# Binding the sheet and helix of a DUF7718 protein

The surface to be covered on this target, a DUF7718 domain-containing protein from Streptomycetaceae, spans a β-sheet and a neighboring helix. The strands offer aromatic and aliphatic side chains interspersed with acidic ones, while the helix mixes polar and hydrophobic groups. The binder is a 65-residue minibinder. All structures and effects described here are computed predictions, and real binding may differ.

Target sequence: MANNSNKRRSRLVDMGETPPKAVYRPPRVPPAEQWDFDIACSDQDLLRVRLRTYRNKIVDYAVMQMTSDYGTWEEVARIDCCGGTIHRHLFGRSGTVLLDHDLIRDIPERDGAWDVVHDSYEGALNEMQNNWEDNLRRWRCG

Starting binder: MKYRFKVEIESVNKKTGKPSLIIVDGKYFTRPKDDLEKRVKRFLKLAFGDKFDIIDPDFYFEPIE

Each round makes a mutation in the template, the best binder so far, and is judged against it.

## The sheet face and its rim

Q: Consider Phe43→Ala in the binder's helix, where the phenylalanine rests on target Trp35, Phe37 and Leu51. Does it raise, lower or preserve predicted binding?

A: Preserves it, and the template stays. Ala43 reaches only Trp35, but binder Arg39 and Leu44 settle against target Trp35 and Phe37 respectively, which may make up for the missing ring.

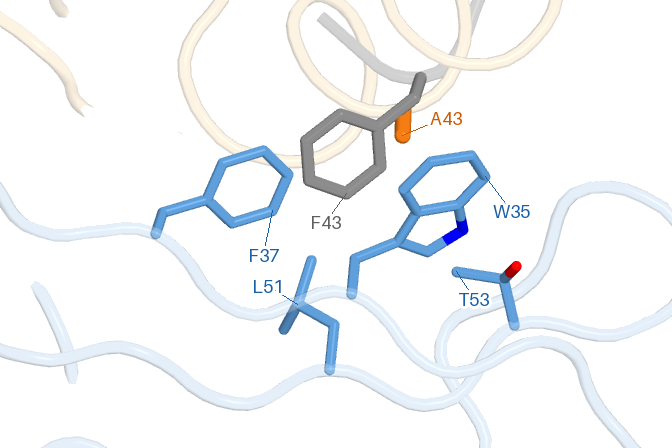
Phe43→Ala beside target Trp35, Phe37 and Leu51, with the old side chain gray, the new one orange and target residues blue. The close-ups each come from a single predicted structure, whose polar contacts are dashed; the text follows the consensus of the predictions, so the two can differ.

Q: Is binding lost with Phe43→Ile, which replaces the same ring over target Trp35, Phe37 and Leu51 with a branched side chain?

A: No, it is predicted to hold, and the template is unchanged. Ile43 still meets Trp35 and Phe37. As with alanine, an aromatic ring seems unnecessary here.

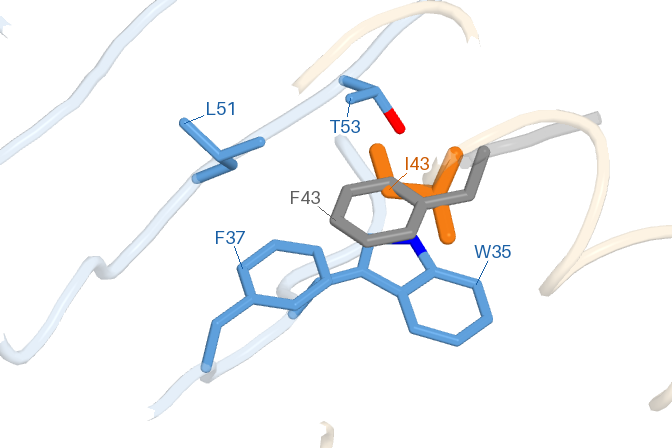
Phe43→Ile beside target Trp35, Phe37 and Leu51.

Q: Phe29, on the binder's second strand, only grazes target Glu33. Does Phe29→Trp weaken or strengthen the association?

A: Neither, in the model, so Phe29 stays. Trp29 lies against target Pro31, and binder Lys27 gains a backbone hydrogen bond to target Gln34. Other packing contacts come and go, perhaps cancelling out.

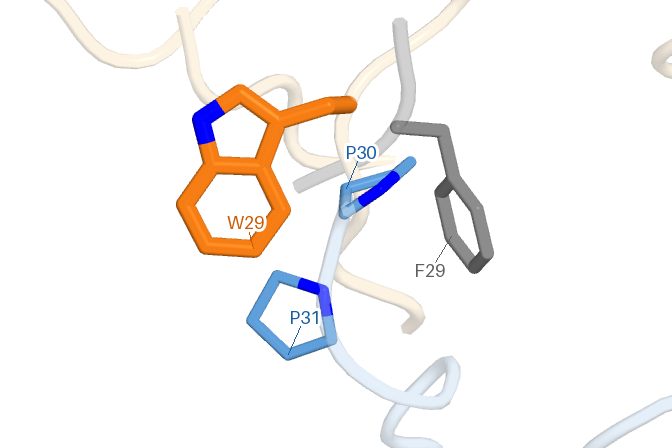
Phe29→Trp near target Pro30 and Pro31, with the old binder laid onto the new pose.

Q: Phe48, in the binder's helix, sits against target Phe37 and Ile39. What's the binding verdict on Phe48→Ala?

A: Unfavorable: weaker predicted binding, and the mutation is dropped. Ala48 has no lasting contact with the target. A methyl group is probably too small to cover this hydrophobic patch.

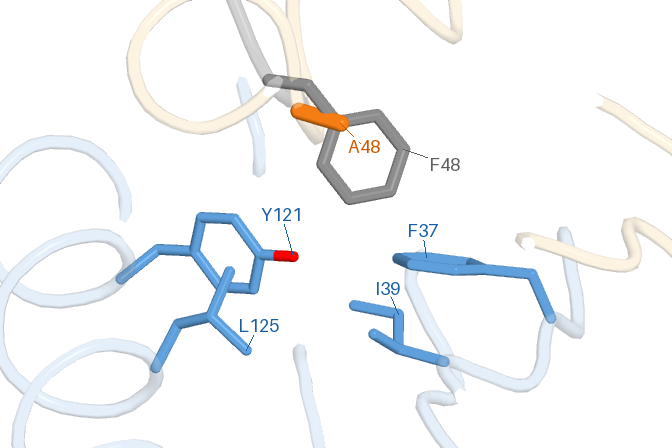
Phe48→Ala with target Phe37, Ile39, Tyr121 and Leu125.

Q: Consider Phe29→Tyr, which adds a hydroxyl to the binder ring that skims target Glu33. Does predicted binding rise, fall or hold?

A: It holds, leaving the template as it is. Tyr29 touches target Gln34 and Asp36 and hydrogen-bonds to the latter, while binder Ile22 leaves target Ile39. Neither aromatic replacement turns its new contacts into a net gain.

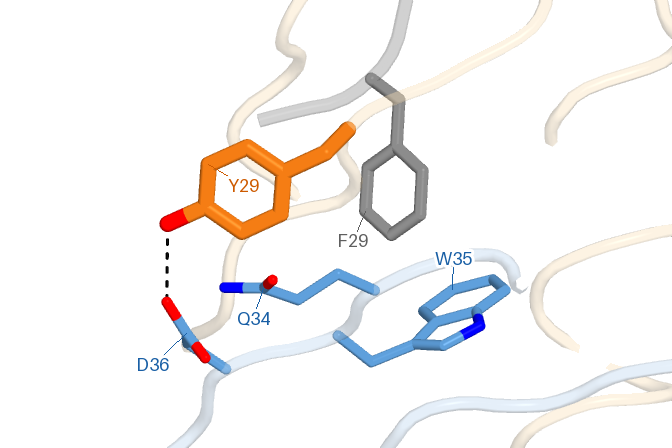
Phe29→Tyr near target Gln34, Trp35 and Asp36, with the old binder superimposed on the new pose.

## The helix face and the strand edge

Q: Binder Lys51, in a loop, brushes Glu122 and Asn126 of the target helix. Is binding lost with Lys51→Trp?

A: No, the prediction is a gain, and this variant becomes the template. Trp51 lies on target Tyr121 and Glu122 and hydrogen-bonds to Asn126. Binder Asn13 also gains hydrogen bonds to target Asn126 and Gln129, and binder Thr16 meets Asn126. The indole, a broad ring with a hydrogen-bond donor, plausibly suits this partly polar surface.

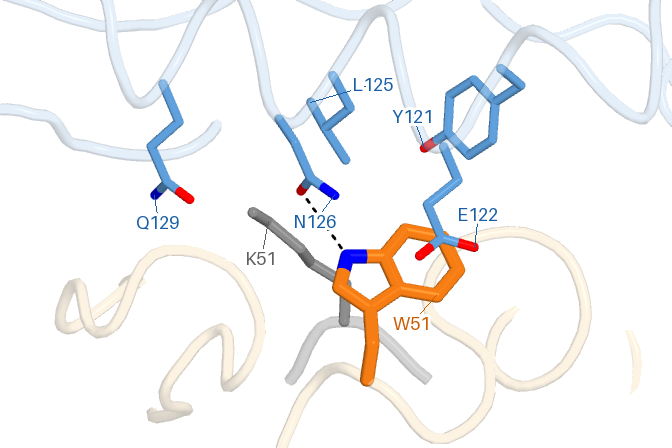
Lys51→Trp with target Tyr121, Glu122, Leu125 and Asn126.

Q: Gly26, on the binder's second strand, makes no consistent target contact. Does Gly26→Gln weaken or strengthen the association?

A: Strengthens it in the model, and Gln26 joins Trp51 in the template. It hydrogen-bonds to the backbone of target Gln34 and Asp36 and leans on Trp35. An amide can both donate and accept hydrogen bonds, which likely suits a strand edge and outweighs some packing lost by binder Val24 and Leu46.

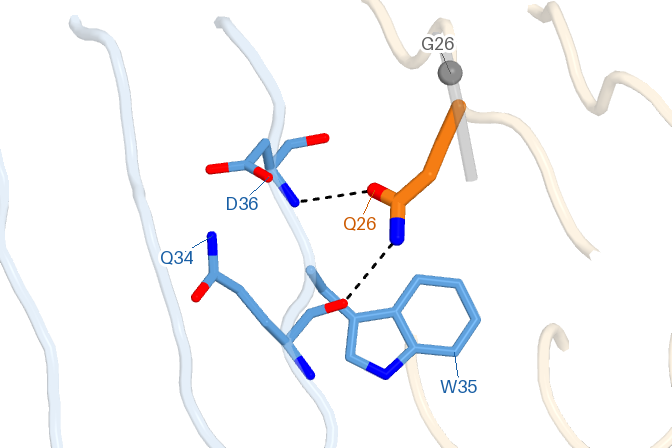
Gly26→Gln alongside target Gln34, Trp35 and Asp36.

## Around the target's tryptophan

Q: Val40, in the binder's helix, touches target Trp35. What's the binding verdict on Val40→Phe?

A: Indifferent: no real predicted change, so Val40 remains. Phe40 meets the same tryptophan, as binder Phe5 now does. Valine apparently supplies enough hydrophobic surface already.

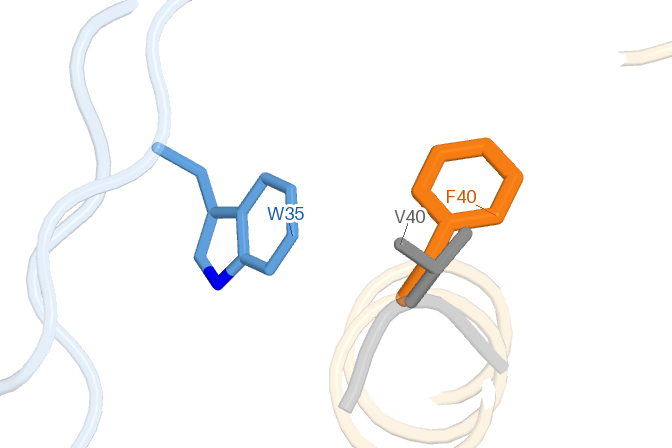
Val40→Phe next to target Trp35.

Q: Consider Arg42→Ala, at a binder helix position that rests against target Asn56. Does it raise, lower or preserve predicted binding?

A: Preserves it, and the template keeps Arg42. Alanine gives up the Asn56 contact, suggesting that this touch on a target loop contributes little.

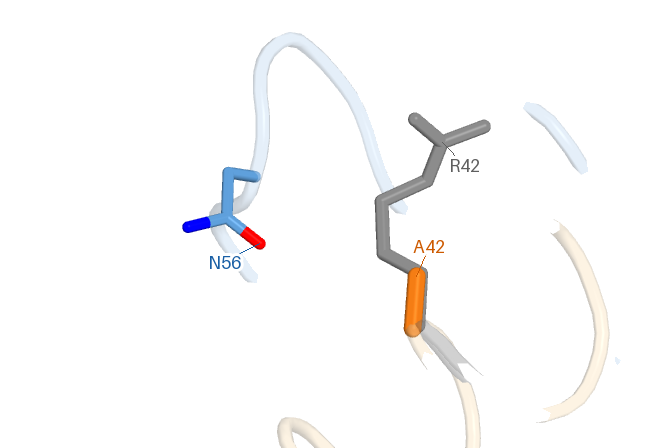
Arg42→Ala near target Asn56.

Q: Tyr28, on the binder's second strand, lies against target Trp35. Is binding lost with Tyr28→Met?

A: No, it is predicted to improve, and Met28 enters the template. Methionine keeps the Trp35 contact, while binder Phe43 and Leu46 regain target Leu51 and Ile58 respectively. The slimmer, flexible side chain may let the binder's helix seat better on the sheet.

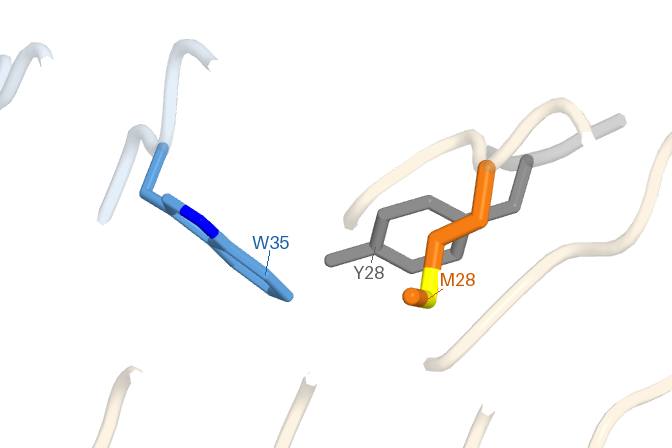
Tyr28→Met next to target Trp35.

Q: Arg39, in the binder's helix, forms a salt bridge with target Glu33. Does Arg39→Leu weaken or strengthen the association?

A: Weakens it, by prediction, so Arg39 stays. Leucine only skims target Glu33 and Trp35, and binder Trp51 loses target Leu125 and Asn126. Removing the acid's charged partner is the likely cause.

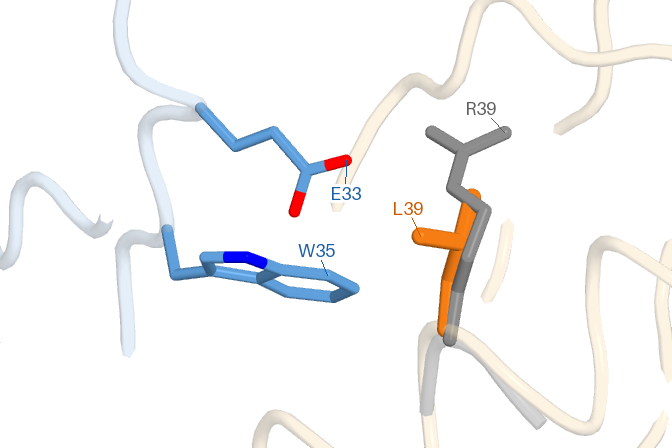
Arg39→Leu with target Glu33 and Trp35.

Q: Val24, on the binder's second strand, lightly touches target Asp36 and Phe37. What's the binding verdict on Val24→Asn?

A: Unfavorable: much weaker predicted binding, and valine is retained. Asn24 gains a hydrogen bond to the backbone of Asp36, while binder Leu46 leaves target Ile58. These contacts do not explain so large a drop. Possibly asparagine supports the strand poorly or is too polar beside Phe37.

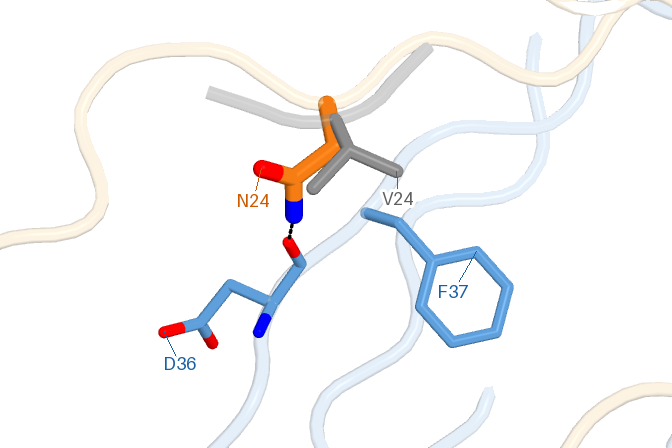
Val24→Asn beside target Asp36 and Phe37.

## The helix amides and the adjoining sheet

Q: Consider Asn13→Val on the binder's first strand, where asparagine hydrogen-bonds to target Asn126 and Gln129. Does it raise, lower or preserve predicted binding?

A: Lowers it sharply, and the template stands. Valine's side chain cannot form those bonds and scarcely reaches Gln129. Binder Thr16 also loses much of its hold on the helix, so Asn13 may help position the adjacent loop.

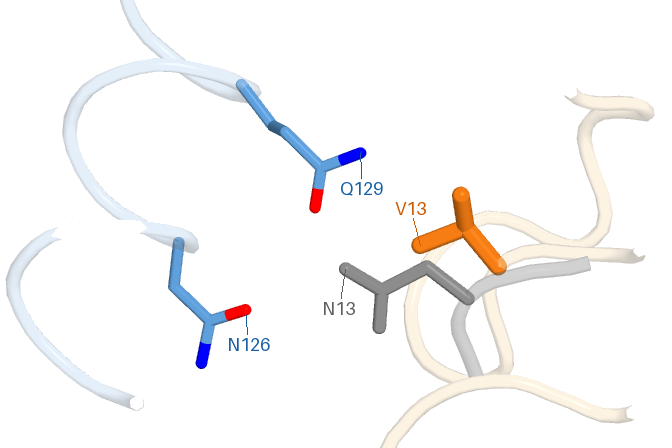
Asn13→Val with target Asn126 and Gln129.

Q: In the current template, binder Phe48 rests on target Phe37. Is binding lost with Phe48→Tyr?

A: Yes, predicted binding declines steeply, so Phe48 stays. Tyr48 still meets Phe37, and binder Trp51 slips off target Asn126, which hardly accounts for the loss. Burying a hydroxyl may be costly. Together with the alanine result, this suggests a need for both bulk and nonpolar character.

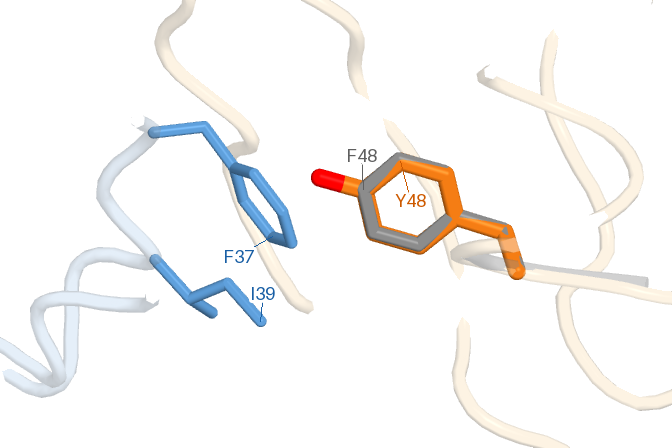
Phe48→Tyr beside target Phe37 and Ile39.

Q: Thr16, in a binder loop, nestles against target Asn126, Gln129 and Asn130 and hydrogen-bonds to Gln129. Does Thr16→Gln weaken or strengthen the association?

A: Weakens it in the model, and it is not kept. Gln16 touches Gln129 and bonds to Asn130, but binder Lys18 and Ser20 both lose Gln129. The longer side chain probably disturbs this polar cluster.

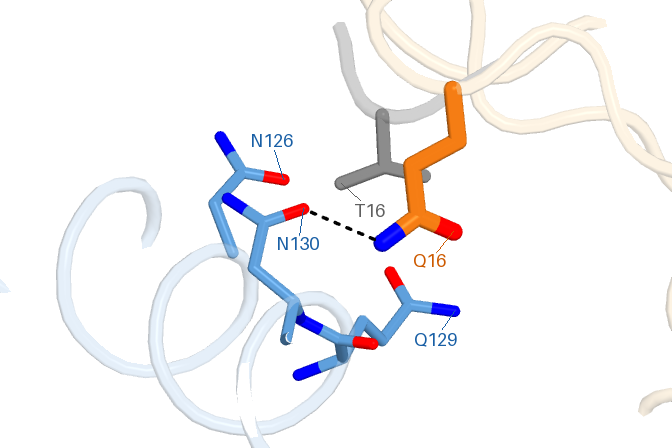
Thr16→Gln with target Asn126, Gln129 and Asn130.

Q: Ser20, on the binder's second strand, hydrogen-bonds to target Gln129. What's the binding verdict on Ser20→Asn?

A: Unfavorable: weaker binding is expected, and serine remains. Asn20 keeps the bond and adds contact with target Ile39, so the contacts leave the result unexplained. A larger polar group may fit awkwardly between sheet and helix.

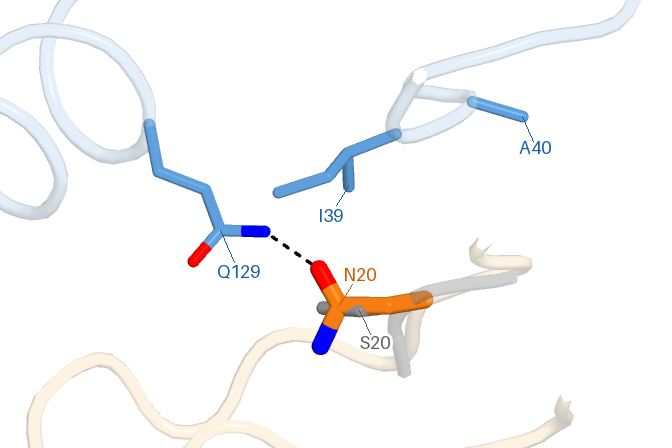
Ser20→Asn with target Ile39, Ala40 and Gln129.

Q: Consider Phe43→Pro, at the binder helix position covering target Trp35, Phe37 and Leu51. Does predicted binding rise, fall or hold?

A: It falls greatly, and the mutation is discarded. Pro43 touches only Trp35, and binder Thr16 loses much of its contact with the target helix. Alanine also keeps only Trp35 yet is tolerated in the starting binder, so the likelier cause is proline distorting the binder's helix.

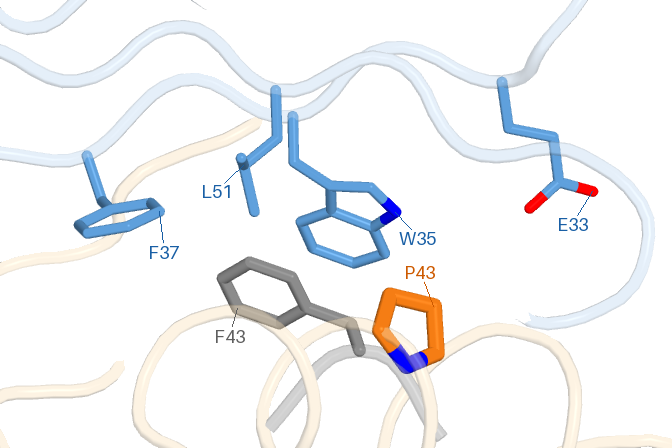
Phe43→Pro with target Glu33, Trp35, Phe37 and Leu51.

Q: Is binding lost with Thr16→Pro, at the binder loop position that meets target Asn126, Gln129 and Asn130?

A: Yes, modelled binding drops heavily, and Thr16 stays. Pro16 makes no stable target contact, and binder Asn13 and Ser20 lose their hydrogen bonds to the helix. Proline lacks both the hydroxyl and a backbone NH, and probably reshapes the loop.

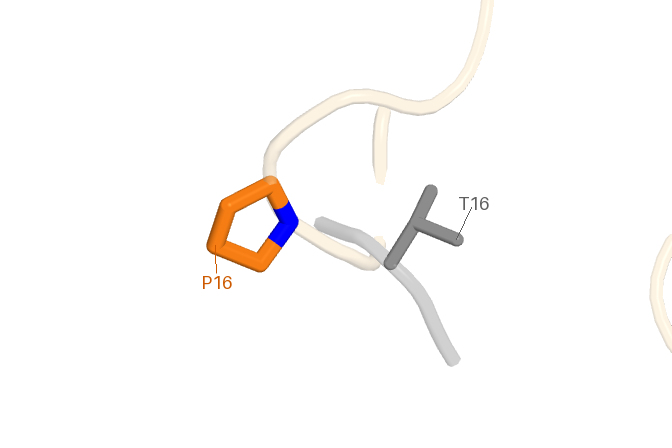
Thr16→Pro, with the old binder laid onto the new pose and no target residues drawn.

Q: Lys18, on the binder's second strand, leans on target Gln129. Does Lys18→Arg weaken or strengthen the association?

A: Neither, by prediction, so the template keeps lysine. Arg18 retains that contact, hydrogen-bonds to the backbone of target Gln129 and Asn130, and forms a salt bridge with target Glu133. These bonds may merely repay the cost of displacing water and ordering a long side chain.

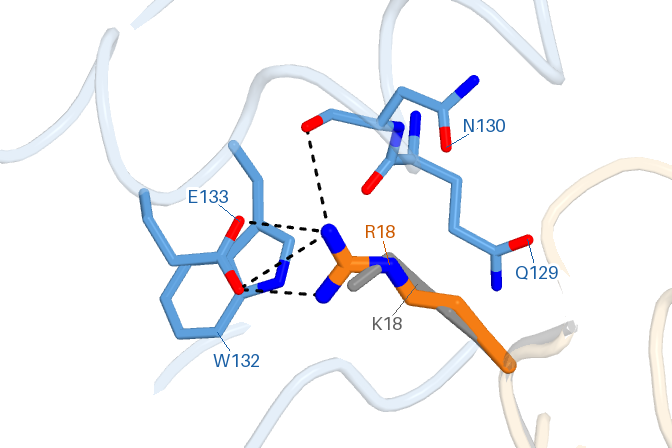
Lys18→Arg with target Gln129, Asn130, Trp132 and Glu133.

## The whole interface

The best design carries Gly26→Gln/Tyr28→Met/Lys51→Trp. It is predicted to bind far better than the starting binder, and its interface is modelled with confidence.

Final binder: MKYRFKVEIESVNKKTGKPSLIIVDQKMFTRPKDDLEKRVKRFLKLAFGDWFDIIDPDFYFEPIE

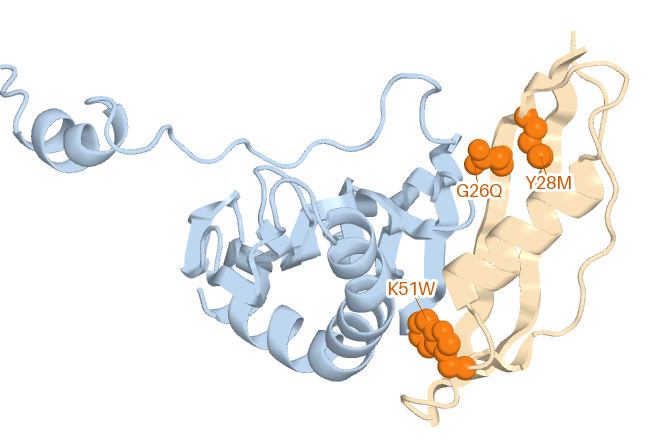
The final complex, with the target pale blue, the binder pale orange and the side chains of Gly26→Gln/Tyr28→Met/Lys51→Trp as orange spheres.

Along the target's strand edge, the predictions favor backbone pairing, from binder Leu21 and Ile23 to target Ala40 and Asp38, extended by a glutamine at binder position 26. Over the sheet, they favor flexible Met28 on target Trp35, large nonpolar Phe48 on target Phe37, and positively charged Arg39 opposite target Glu33. Binder Val24 is worth keeping despite its slight contact.

On the target helix, they favor tryptophan at binder position 51, spread across Tyr121, Glu122, Leu125 and Asn126. They also favor the binder's compact polar Asn13, Thr16 and Ser20, each hydrogen-bonded to target Gln129.

Binder positions 18, 29, 40 and 42 tolerate the replacements tried without benefiting, and position 43 accepts alanine or isoleucine in the starting design. The predictions argue against proline at 16 or 43, longer amides at 16 or 20, nonpolar replacements at 13 or 39, asparagine at 24, and either shrinking Phe48 or giving it a hydroxyl.